# Nanobody variants against an Aneurinibacillus exonuclease domain-containing protein

Target sequence: MKHITTNWYKEKPVLDPQLIKEIQCMTETVREQAYPDRHLRNMRFIIFDTETTGFHPYAGDEIISIGAVIIENGQIQENNFFHEYICPTVSIPPVVTKLTGITDNDVQNAPPPLPVLHKFLHFIGENYLVAHCADFDMNFLNSKLKKLCKTKLYNPVIDTMTLAYHLLPTNKSYGLDMLLKQHEIKVEGRHTALGDAVMTADLYVRFIEELERRGIHTLHSLESYIKSMHLLRRRTESGYASL

Starting nanobody, numbered sequentially along the chain: QVQLQESGGGLVMTGGSLRLSCAVSGRTLDRYLMAWFRQAPGKEREFVSGMVMSGLLSYSADSVKDRFTISRDKTKNTVYLQMNSLKPEDTAVYYCAALGPGYTGTLDELNPNYYWGQGTQVTVSS

The predicted pose of the binder on its target:
Amino acid sequence: MKHITTNWYKEKPVLDPQLIKEIQCMTETVREQAYPDRHLRNMRFIIFDTETTGFHPYAGDEIISIGAVIIENGQIQENNFFHEYICPTVSIPPVVTKLTGITDNDVQNAPPPLPVLHKFLHFIGENYLVAHCADFDMNFLNSKLKKLCKTKLYNPVIDTMTLAYHLLPTNKSYGLDMLLKQHEIKVEGRHTALGDAVMTADLYVRFIEELERRGIHTLHSLESYIKSMHLLRRRTESGYASL
Amino acid sequence: QVQLQESGGGLVMTGGSLRLSCAVSGRTLDRYLMAWFRQAPGKEREFVSGMVMSGLLSYSADSVKDRFTISRDKTKNTVYLQMNSLKPEDTAVYYCAALGPGYTGTLDELNPNYYWGQGTQVTVSS
């Protein structure tokens, strides 16, 4: 028993300078990427989700799982996905295990963050990222990238919660469970990183269809739409502490 | 500590159907990749069909995707392969495989960390 806890706490690997260099190069390549206007249906999107030990990435909480899928030509690639556990530096709180099903035993032999982040950067490439409540996941990823590699993700990010807020203004809530029920999306693997990524991808495909019905067909028109609604959202959130 | 037990193989005529079963014991595999592979005499083991998250993502090889369907019974912790419109080319030993819980890649990729069943023979005669 003490050997399992001792192993993954005390055997934290030495940071591999080659992996750090490669991560820095990949993020800088994305930082320099220009994104020409394209029809949304012709674009490749990476939809992802994370599982974590808590809510506070800059106060000791850590990513323990990453899941991602690819949408290309308006369809989820069913045979190509990312799903990795990450060994944390702390024990997983019991409330997190109850929610996610992830135990210390599941992650004790998982790779540390650096190799997993390296693989994830290869998987996402220079593509647009999509996530539900994306700031949460991006803060966790960037906390590790800044600490370990002195860099961050520069991929553009679309938040399906933000899209839902503006596309479905009469909704009383915009949590993933409510949106999945509302759109009659089959719920499987809820609170797993890959399962949530796939269900978010299904939701995103439906939102692209609704955007097209509203005359929003291209990347730049979508970005203009989000920017306009982002300003409104910031004003609303400033008038109310956390809605 | 995952154990896989295939059943349902046998001899069938061209155009017939079989349903293979893979009973999974040891642990609940909701977060595992479950797959079927097959190996014909003198050939390498090849992917047939697979799923993750109890079928939220599933994929079948092009040669079988209109004829074979992978599914799962959660209450029995069992994975199935329904094989319809069988052809002599489908003759092989069929293996159930499990991978997880952490993995990256594609469903049709061999991985040295797969847990394997013992295999079940399917023979399709003219």
């Amino acid at each position: 028993m003490k050997h399992i806890t001792t192993n993954w706490y005390k055997e934290k690997p030495v940071l591999d300078p080659q992996l750090i260099k490669e991560i820095q190069c990949m993020t800088e390549t994305v930082r320099e990427q220009a994104y020409p206007d394209r029809h949304l249906r012709n674009m490749r999107f990476i939809i992802f989700d994370t599982e974590t030990t808590g809510f506070h990435p800059y106060a000791g909480d850590e990513i323990i799982s990453i899941g991602a899928v690819i949408i290309e030509n308006g369809q989820i690639q069913e045979n190509n996905f990312f799903h990795e556990y990450i060994c944390p530096t702390v024990s997983i709180p019991p409330v997190v295990t109850k929610l996610t099903g992830i135990t210390d035993n599941d992650v004790q032999n998982a790779p540390p963050p650096l190799p997993v982040l390296h693989k994830f950067l290869h998987f996402i490439g220079e593509n647009y990222l999509v996530a539900h409540c994306a700031d949460f996941d991006m803060n966790f990823l960037n906390s590790k990238l800044k600490k370990l590699c002195k860099t961050k993700l520069y991929n553009p990010v679309i938040d399906t919660m933000t899209l839902a807020y503006h596309l479905l203004p009469t909704n009383k809530s915009y949590g993933l469970d409510m949106l999945l029920k509302q759109h009659e999306i089959k719920v499987e693997g809820r609170h797993t990183a890959l399962g949530d990524a796939v269900m978010t991808a299904d939701l995103y495909v439906r939102f692209i269809e609704e955007l097209e019905r509203r005359g929003i067909h291209t990347l730049h028109s979508l970005e203009s739409y989000i920017k306009s609604m982002h300003l409104l959202r910031r004003r609303t959130e400033s008038g109310y502490a956390s809605l | 500590q995952v154990q896989l037990q295939e059943s349902g193989g046998g001899l069938v005529m061209t155009g017939g159907s079989l349903r293979l079963s893979c009973a999974v014991s040891g642990r609940t595999l909701d977060r595992y990749l479950m797959a079927w592979f097959r190996q014909a005499p003198g050939k390498e083991r090849e992917f047939v069909s697979g799923m993750v998250m109890s079928g939220l993502l599933s994929y079948s090889a092009d040669s079988v995707k209109d004829r074979f369907t992978i599914s799962r019974d959660k209450t029995k912790n069992t994975v199935y392969l329904q094989m319809n419109s069988l052809k002599p080319e489908d003759t092989a030993v069929y293996y159930c495989a499990a991978l997880g819980p952490g993995y990256t890649g594609t469903l049709d990729e061999l991985n040295p960390n797969y847990y394997w069943g013992q295999g079940t023979q399917v023979t399709v005669s003219s």

All structures and binding outcomes here are predictions, with no experimental measurements behind them.

## Variant 1

The binder bearing Met53Ile, Leu57Gly and Pro101Leu was predicted to stick far less well than the starting nanobody, which remained the working design. In CDR2, Met53 had packed against target Leu194 and Gly195, and Leu57 against target Glu78 and Val198. In CDR3, Pro101 had rested on target Tyr85. No reliable pose emerged. Removing the Leu57 side chain plausibly cost hydrophobic contact, but no replacement could be blamed individually.

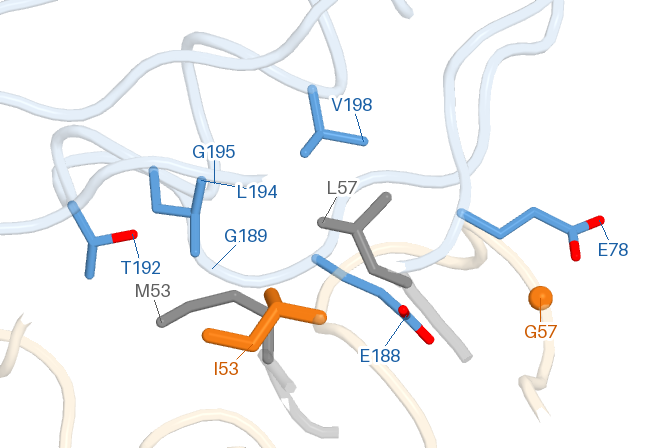
Met53Ile and Leu57Gly near target Glu78, Leu194, Gly195 and Val198, with old side chains gray, new ones orange and target residues blue. In every panel, a dashed line is a polar contact in that particular model; the text follows the consensus of the predictions, so the two can differ.

## Variant 2

With Tyr103His and Gly105Pro in CDR3, the binder was expected to bind worse. Tyr103 had packed on target Phe81 and shared a backbone hydrogen bond with target His83, whereas histidine only grazed the surface. Pro105 packed on Phe81 but lost glycine's backbone bond to it. Proline has no amide hydrogen to donate, so it may have disrupted pairing with this target strand and its adjoining loop. New hydrogen bonds from binder Thr104 did not compensate.

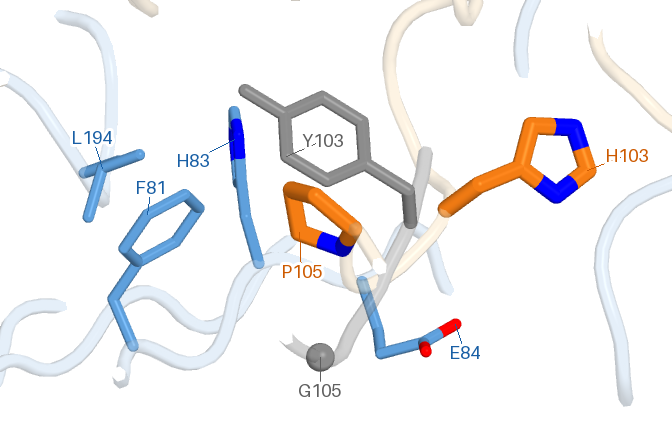
Tyr103His and Gly105Pro beside target Phe81, His83 and Glu84.

## Variant 3

Once the binder acquired Tyr103Thr, Gly105Thr and Thr106Gln, the modelled complex was far less stable. The original CDR3 residues had lain along target Asn79, Asn80, Phe81 and His83. Changing them together may have disturbed the loop's fit, but the pose was too uncertain to show how.

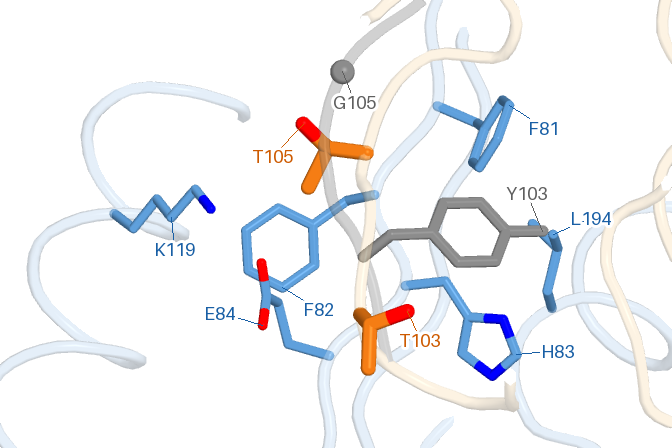
Tyr103Thr and Gly105Thr near target Phe81, Phe82 and His83.

## Variant 4

According to the prediction, the Arg31His, Ser58Lys and Gly105Phe variant bound far worse than the working design. Arg31 in CDR1 had formed a salt bridge with target Asp106 and hydrogen bonds to target Tyr85 and the Gly101 backbone. Histidine, shorter and mostly neutral, would struggle to reproduce these. Ser58 in CDR2 had only brushed target Glu78, and Gly105 had paired with target Phe81. Without a trustworthy pose, the cause stayed unresolved.

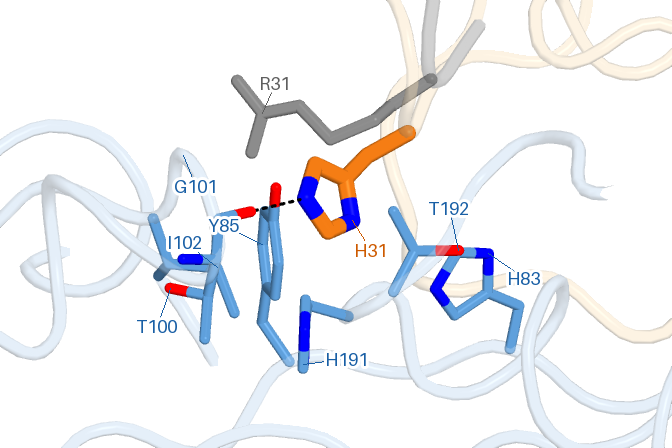
Arg31His near target Tyr85, Gly101 and Thr192.

## Variant 5

The binder bearing Val52Leu, Leu56Met and Thr106Ala was predicted to stick less well. Leu52 kept valine's contacts with target Phe81 and Leu194. Met56 moved from target Glu188 and Val198 to Leu194 and Gly195, which binder Met53 no longer touched, suggesting that the CDR2 neighbors competed for space. Ala106 scarcely reached target Asn79 and Asn80, and framework Lys74 lost its salt bridge with Glu188.

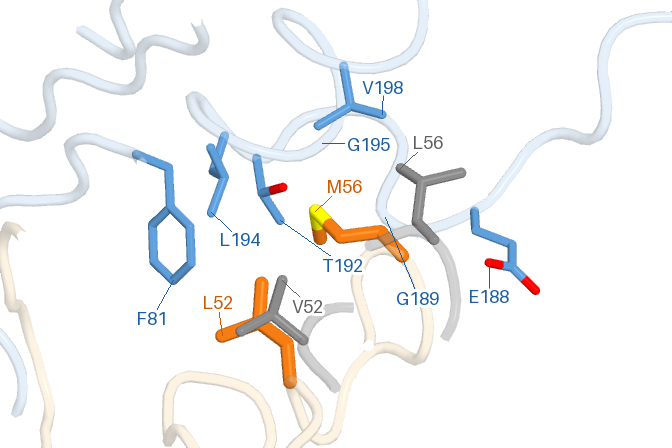
Leu56Met and Val52Leu near target Phe81, Glu188, Leu194 and Val198.

## Variant 6

When Leu33Phe and Leu107Phe were made, computed binding was far worse, with no dependable pose. Leu33 in CDR1 had just reached target Phe81. Leu107 in CDR3 had packed on Phe81 and target Asn79 and made a backbone bond with the latter. The added rings may have crowded this shared patch.

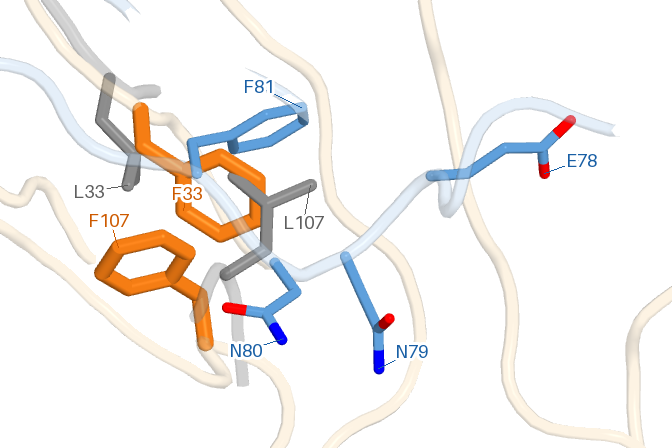
Leu107Phe and Leu33Phe near target Asn79 and Phe81.

## Variant 7

With Leu56Asp alone, the predicted complex was less stable. Leucine had packed against target Glu188 and Val198. Aspartate held no lasting contact, the pose shifted, and binder Met53 left target Gly195. A negative charge probably suited neither the acidic glutamate nor the nonpolar valine.

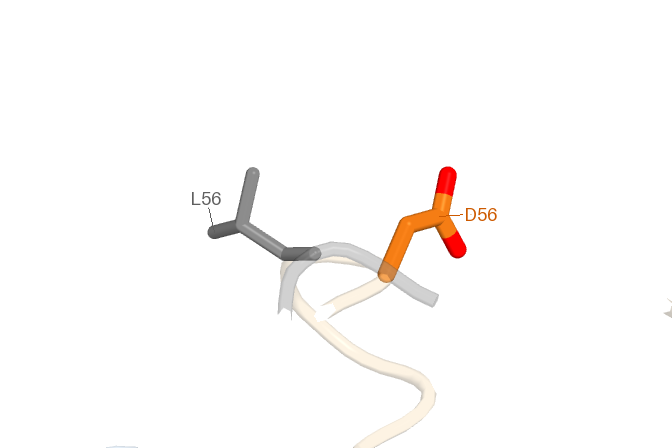
Leu56Asp, with the old binder laid onto the new pose and no target residue close enough to draw.

## Variant 8

According to the prediction, the Arg31Lys and Gly105Thr variant bound better, and it became the working design. Lys31 kept the salt bridge to target Asp106 and the bond to the target Gly101 backbone. It gave up target Tyr85 and Thr192 but packed against Asp106. Thr105 preserved the backbone bond with target Phe81 and added packing on it. Either replacement could have supplied the gain, though Gly105Thr was evidently tolerable outside the combination in variant 3.

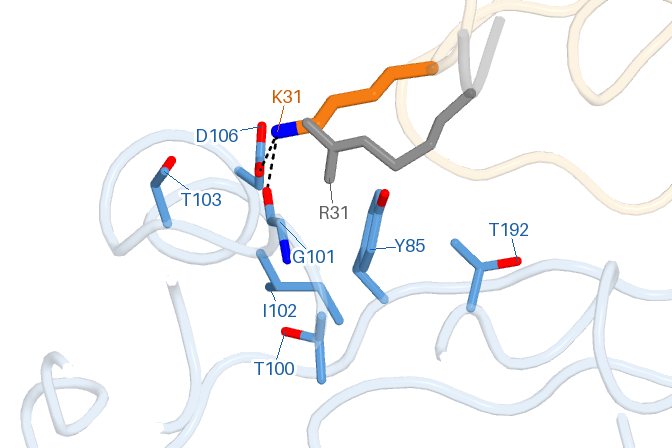
Arg31Lys near target Tyr85, Gly101 and Asp106.

## Variant 9

The binder bearing Tyr59Leu and Thr104Asn was predicted to stick far less well than the working design and could not be placed reliably. Tyr59 in CDR2 had packed on target Asn79. Thr104 in CDR3 had packed on target Phe82 and Glu84 and hydrogen-bonded to the glutamate. Losing tyrosine's reach or threonine's compact, branched shape might have been responsible.

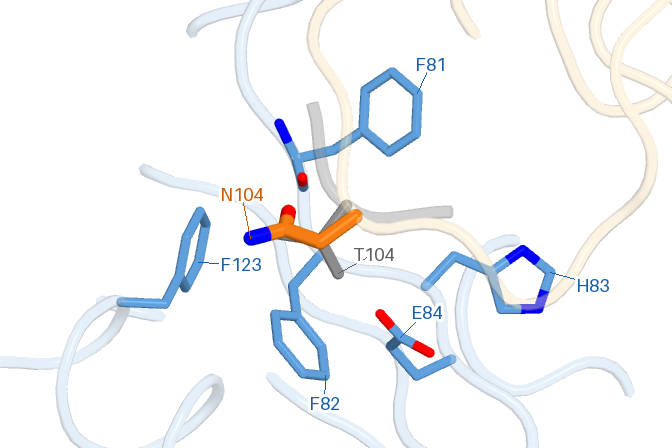
Thr104Asn beside target Phe82, His83 and Glu84.

## Variant 10

With Tyr32Leu, Leu33Val and Pro101Leu, the binder was expected to bind better, and all three were carried forward. Position 32 in CDR1 made no steady contact before or after, and Val33 still packed on target Phe81. Leu101 retained proline's contact with target Tyr85 and added packing and a backbone hydrogen bond to target His83, while binder Tyr103 lost its hold on Phe81 and His83. Leucine's flexibility and free amide offered a plausible explanation, though this replacement was not isolated.

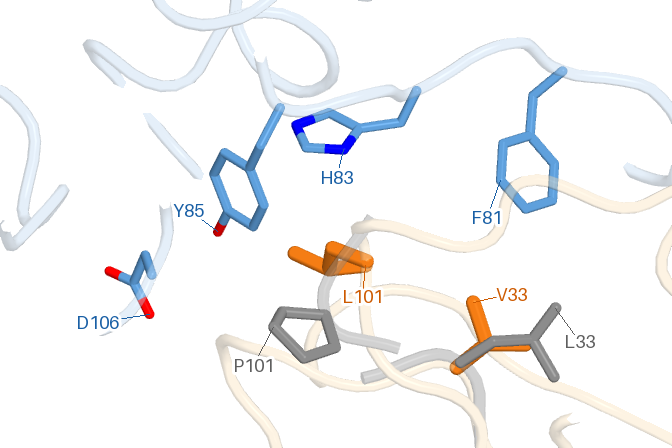
Pro101Leu and Leu33Val near target Phe81, His83 and Tyr85.

## Variant 11

Once the binder acquired Leu107Arg and Asp108Asn, the modelled complex was far less stable. Arg107 lost leucine's packing on target Asn79 and Phe81, along with the backbone bond to Asn79. CDR3 position 108 went from a marginal contact with Asn79 to none that persisted. A long, charged side chain seemed a poor substitute for leucine, although both replacements may have contributed.

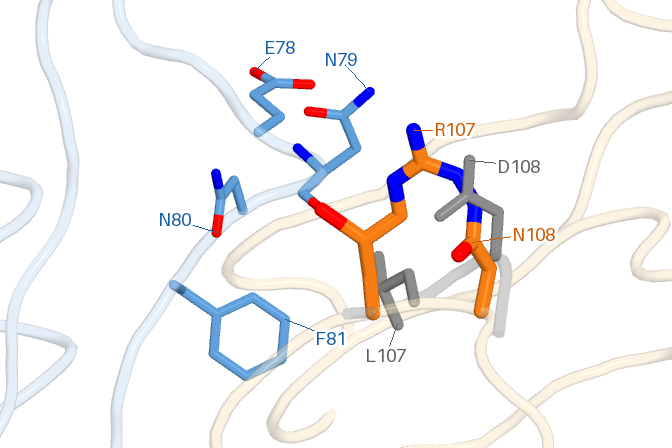
Leu107Arg and Asp108Asn near target Asn79, Asn80 and Phe81.

## Variant 12

According to the prediction, the Leu101Asn variant bound worse than the working design. Asparagine still packed on target His83 and Tyr85 but lost the backbone bond to His83. Backbone bonds regained by binder Tyr103 and Thr105 did not offset the change. Leucine's nonpolar surface probably suited these rings better than a polar amide did.

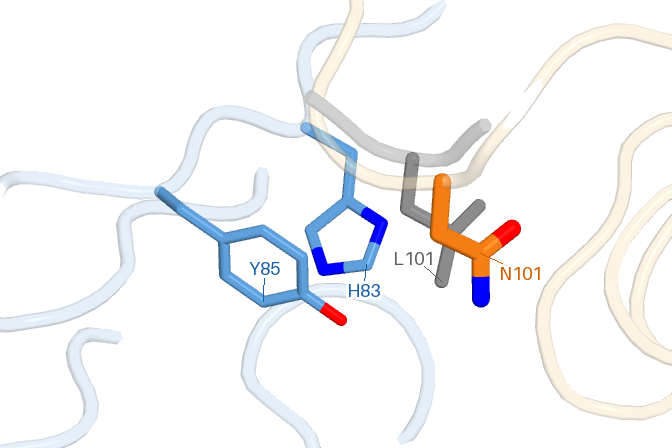
Leu101Asn beside target His83 and Tyr85.

## Variant 13

The binder bearing Leu101Ile, Thr104Asp and Thr105Leu was predicted to stick far less well, and no convincing pose was found. Leu101 had covered target His83 and Tyr85, Thr104 had engaged target Phe82 and the His83 backbone, and Thr105 had lightly touched target Phe81. Aspartate near target Glu84 could have been repulsive, but the effects could not be separated.

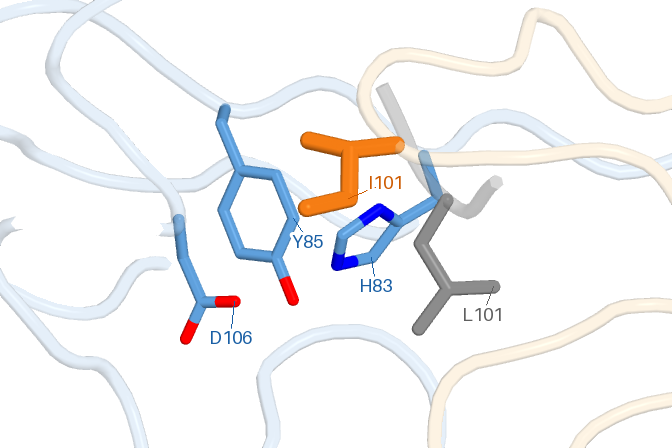
Leu101Ile near target His83 and Tyr85, with the variant laid onto the earlier design's pose.

## Variant 14

When Asp108Ser alone was made, computed binding was far better, and this became the working design. Aspartate had only skimmed target Asn79, whereas serine hydrogen-bonded to it through both backbone and side chain. The small, neutral hydroxyl probably let CDR3 settle more closely. Binder Thr105 regained its backbone bond with target Phe81 and reached target Phe123, and binder Val52 returned to target Leu194. Some contacts were lost, including binder Leu101's bond to target His83.

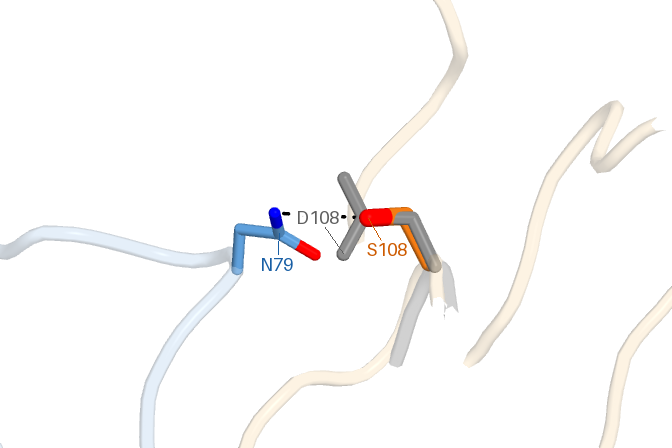
Asp108Ser beside target Asn79.

## Variant 15

With Tyr59His and Thr106Ile, the predicted complex was less stable. Tyr59 had spanned target Glu78 and Asn79, but the smaller histidine kept only Asn79. Isoleucine, lacking a hydroxyl, lost threonine's hydrogen bond to target Asn80 and made only glancing contact. Both losses plausibly loosened the hold on this polar loop.

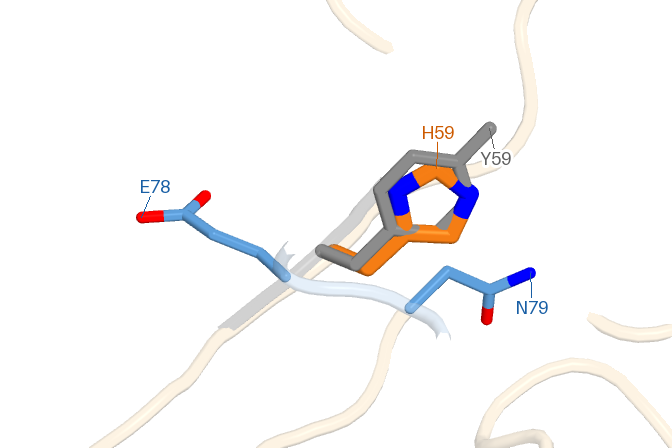
Tyr59His beside target Glu78 and Asn79.

## Variant 16

According to the prediction, the Ser58Tyr, Gly102Arg and Thr105Tyr variant bound far worse and was set aside. Tyr58, like serine, hardly touched target Glu78. Arg102 in CDR3 traded glycine's backbone bond with target His83 for a bond to the target Asn109 backbone. Tyr105 kept its pairing with target Phe81 and exchanged target Phe123 for Phe82, Lys119 and a hydrogen bond to Glu84. Binder Val52 left target Leu194. Lost pairing with His83 may have mattered, but the contacts did not fully explain so large a drop.

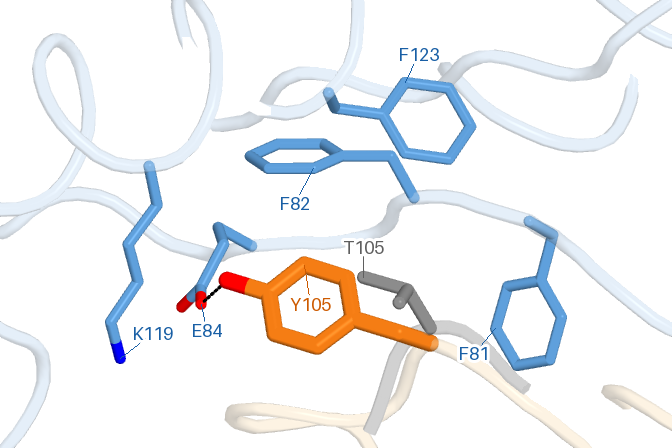
Thr105Tyr near target Phe81, Phe82, Glu84, Lys119 and Phe123.

## The final design

Variant 14 was the best overall, carrying Arg31Lys, Tyr32Leu, Leu33Val, Pro101Leu, Gly105Thr and Asp108Ser. It was predicted to bind far better than the starting nanobody, through a confidently modelled interface.

Final sequence: QVQLQESGGGLVMTGGSLRLSCAVSGRTLDKLVMAWFRQAPGKEREFVSGMVMSGLLSYSADSVKDRFTISRDKTKNTVYLQMNSLKPEDTAVYYCAALGLGYTTTLSELNPNYYWGQGTQVTVSS

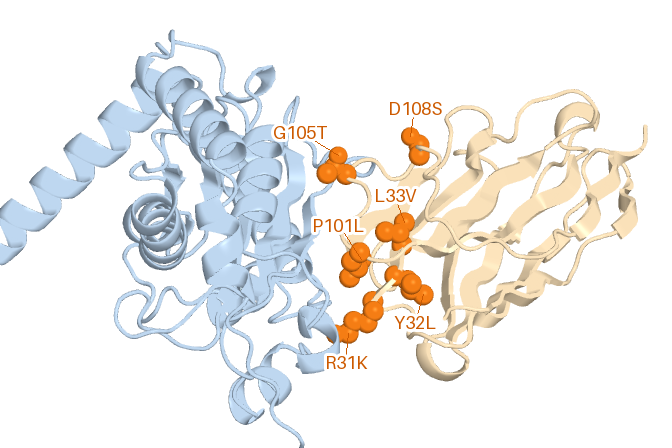
The whole final complex, with the target pale blue, the binder pale orange and side chains that differ from the start as orange spheres.

## What this target wants from a binder

The predictions favored a CDR3 lying along target Asn79 to His83, held by backbone bonds from binder Gly102, Thr105 and Leu107. Small hydroxyl side chains suited the target's asparagines, with Thr106 meeting Asn80 and, most clearly, Ser108 meeting Asn79. Leucine was preferred to asparagine at binder position 101, over target His83 and Tyr85.

They also favored hydrophobic CDR2 residues at 52, 53, 56 and 57 covering target Phe81, Leu194, Gly195 and Val198. Binder Tyr59 lay across target Glu78 and Asn79, and a positive side chain at binder position 31 met target Asp106.

The clearest things to avoid were aspartate at binder positions 56 and 108 and asparagine at 101. Proline or bulky residues at 105, arginine at 102, phenylalanine or arginine at 107, and replacement of Thr104 or Thr106 also accompanied weaker predicted binding, but only in combinations, so those cautions were less certain.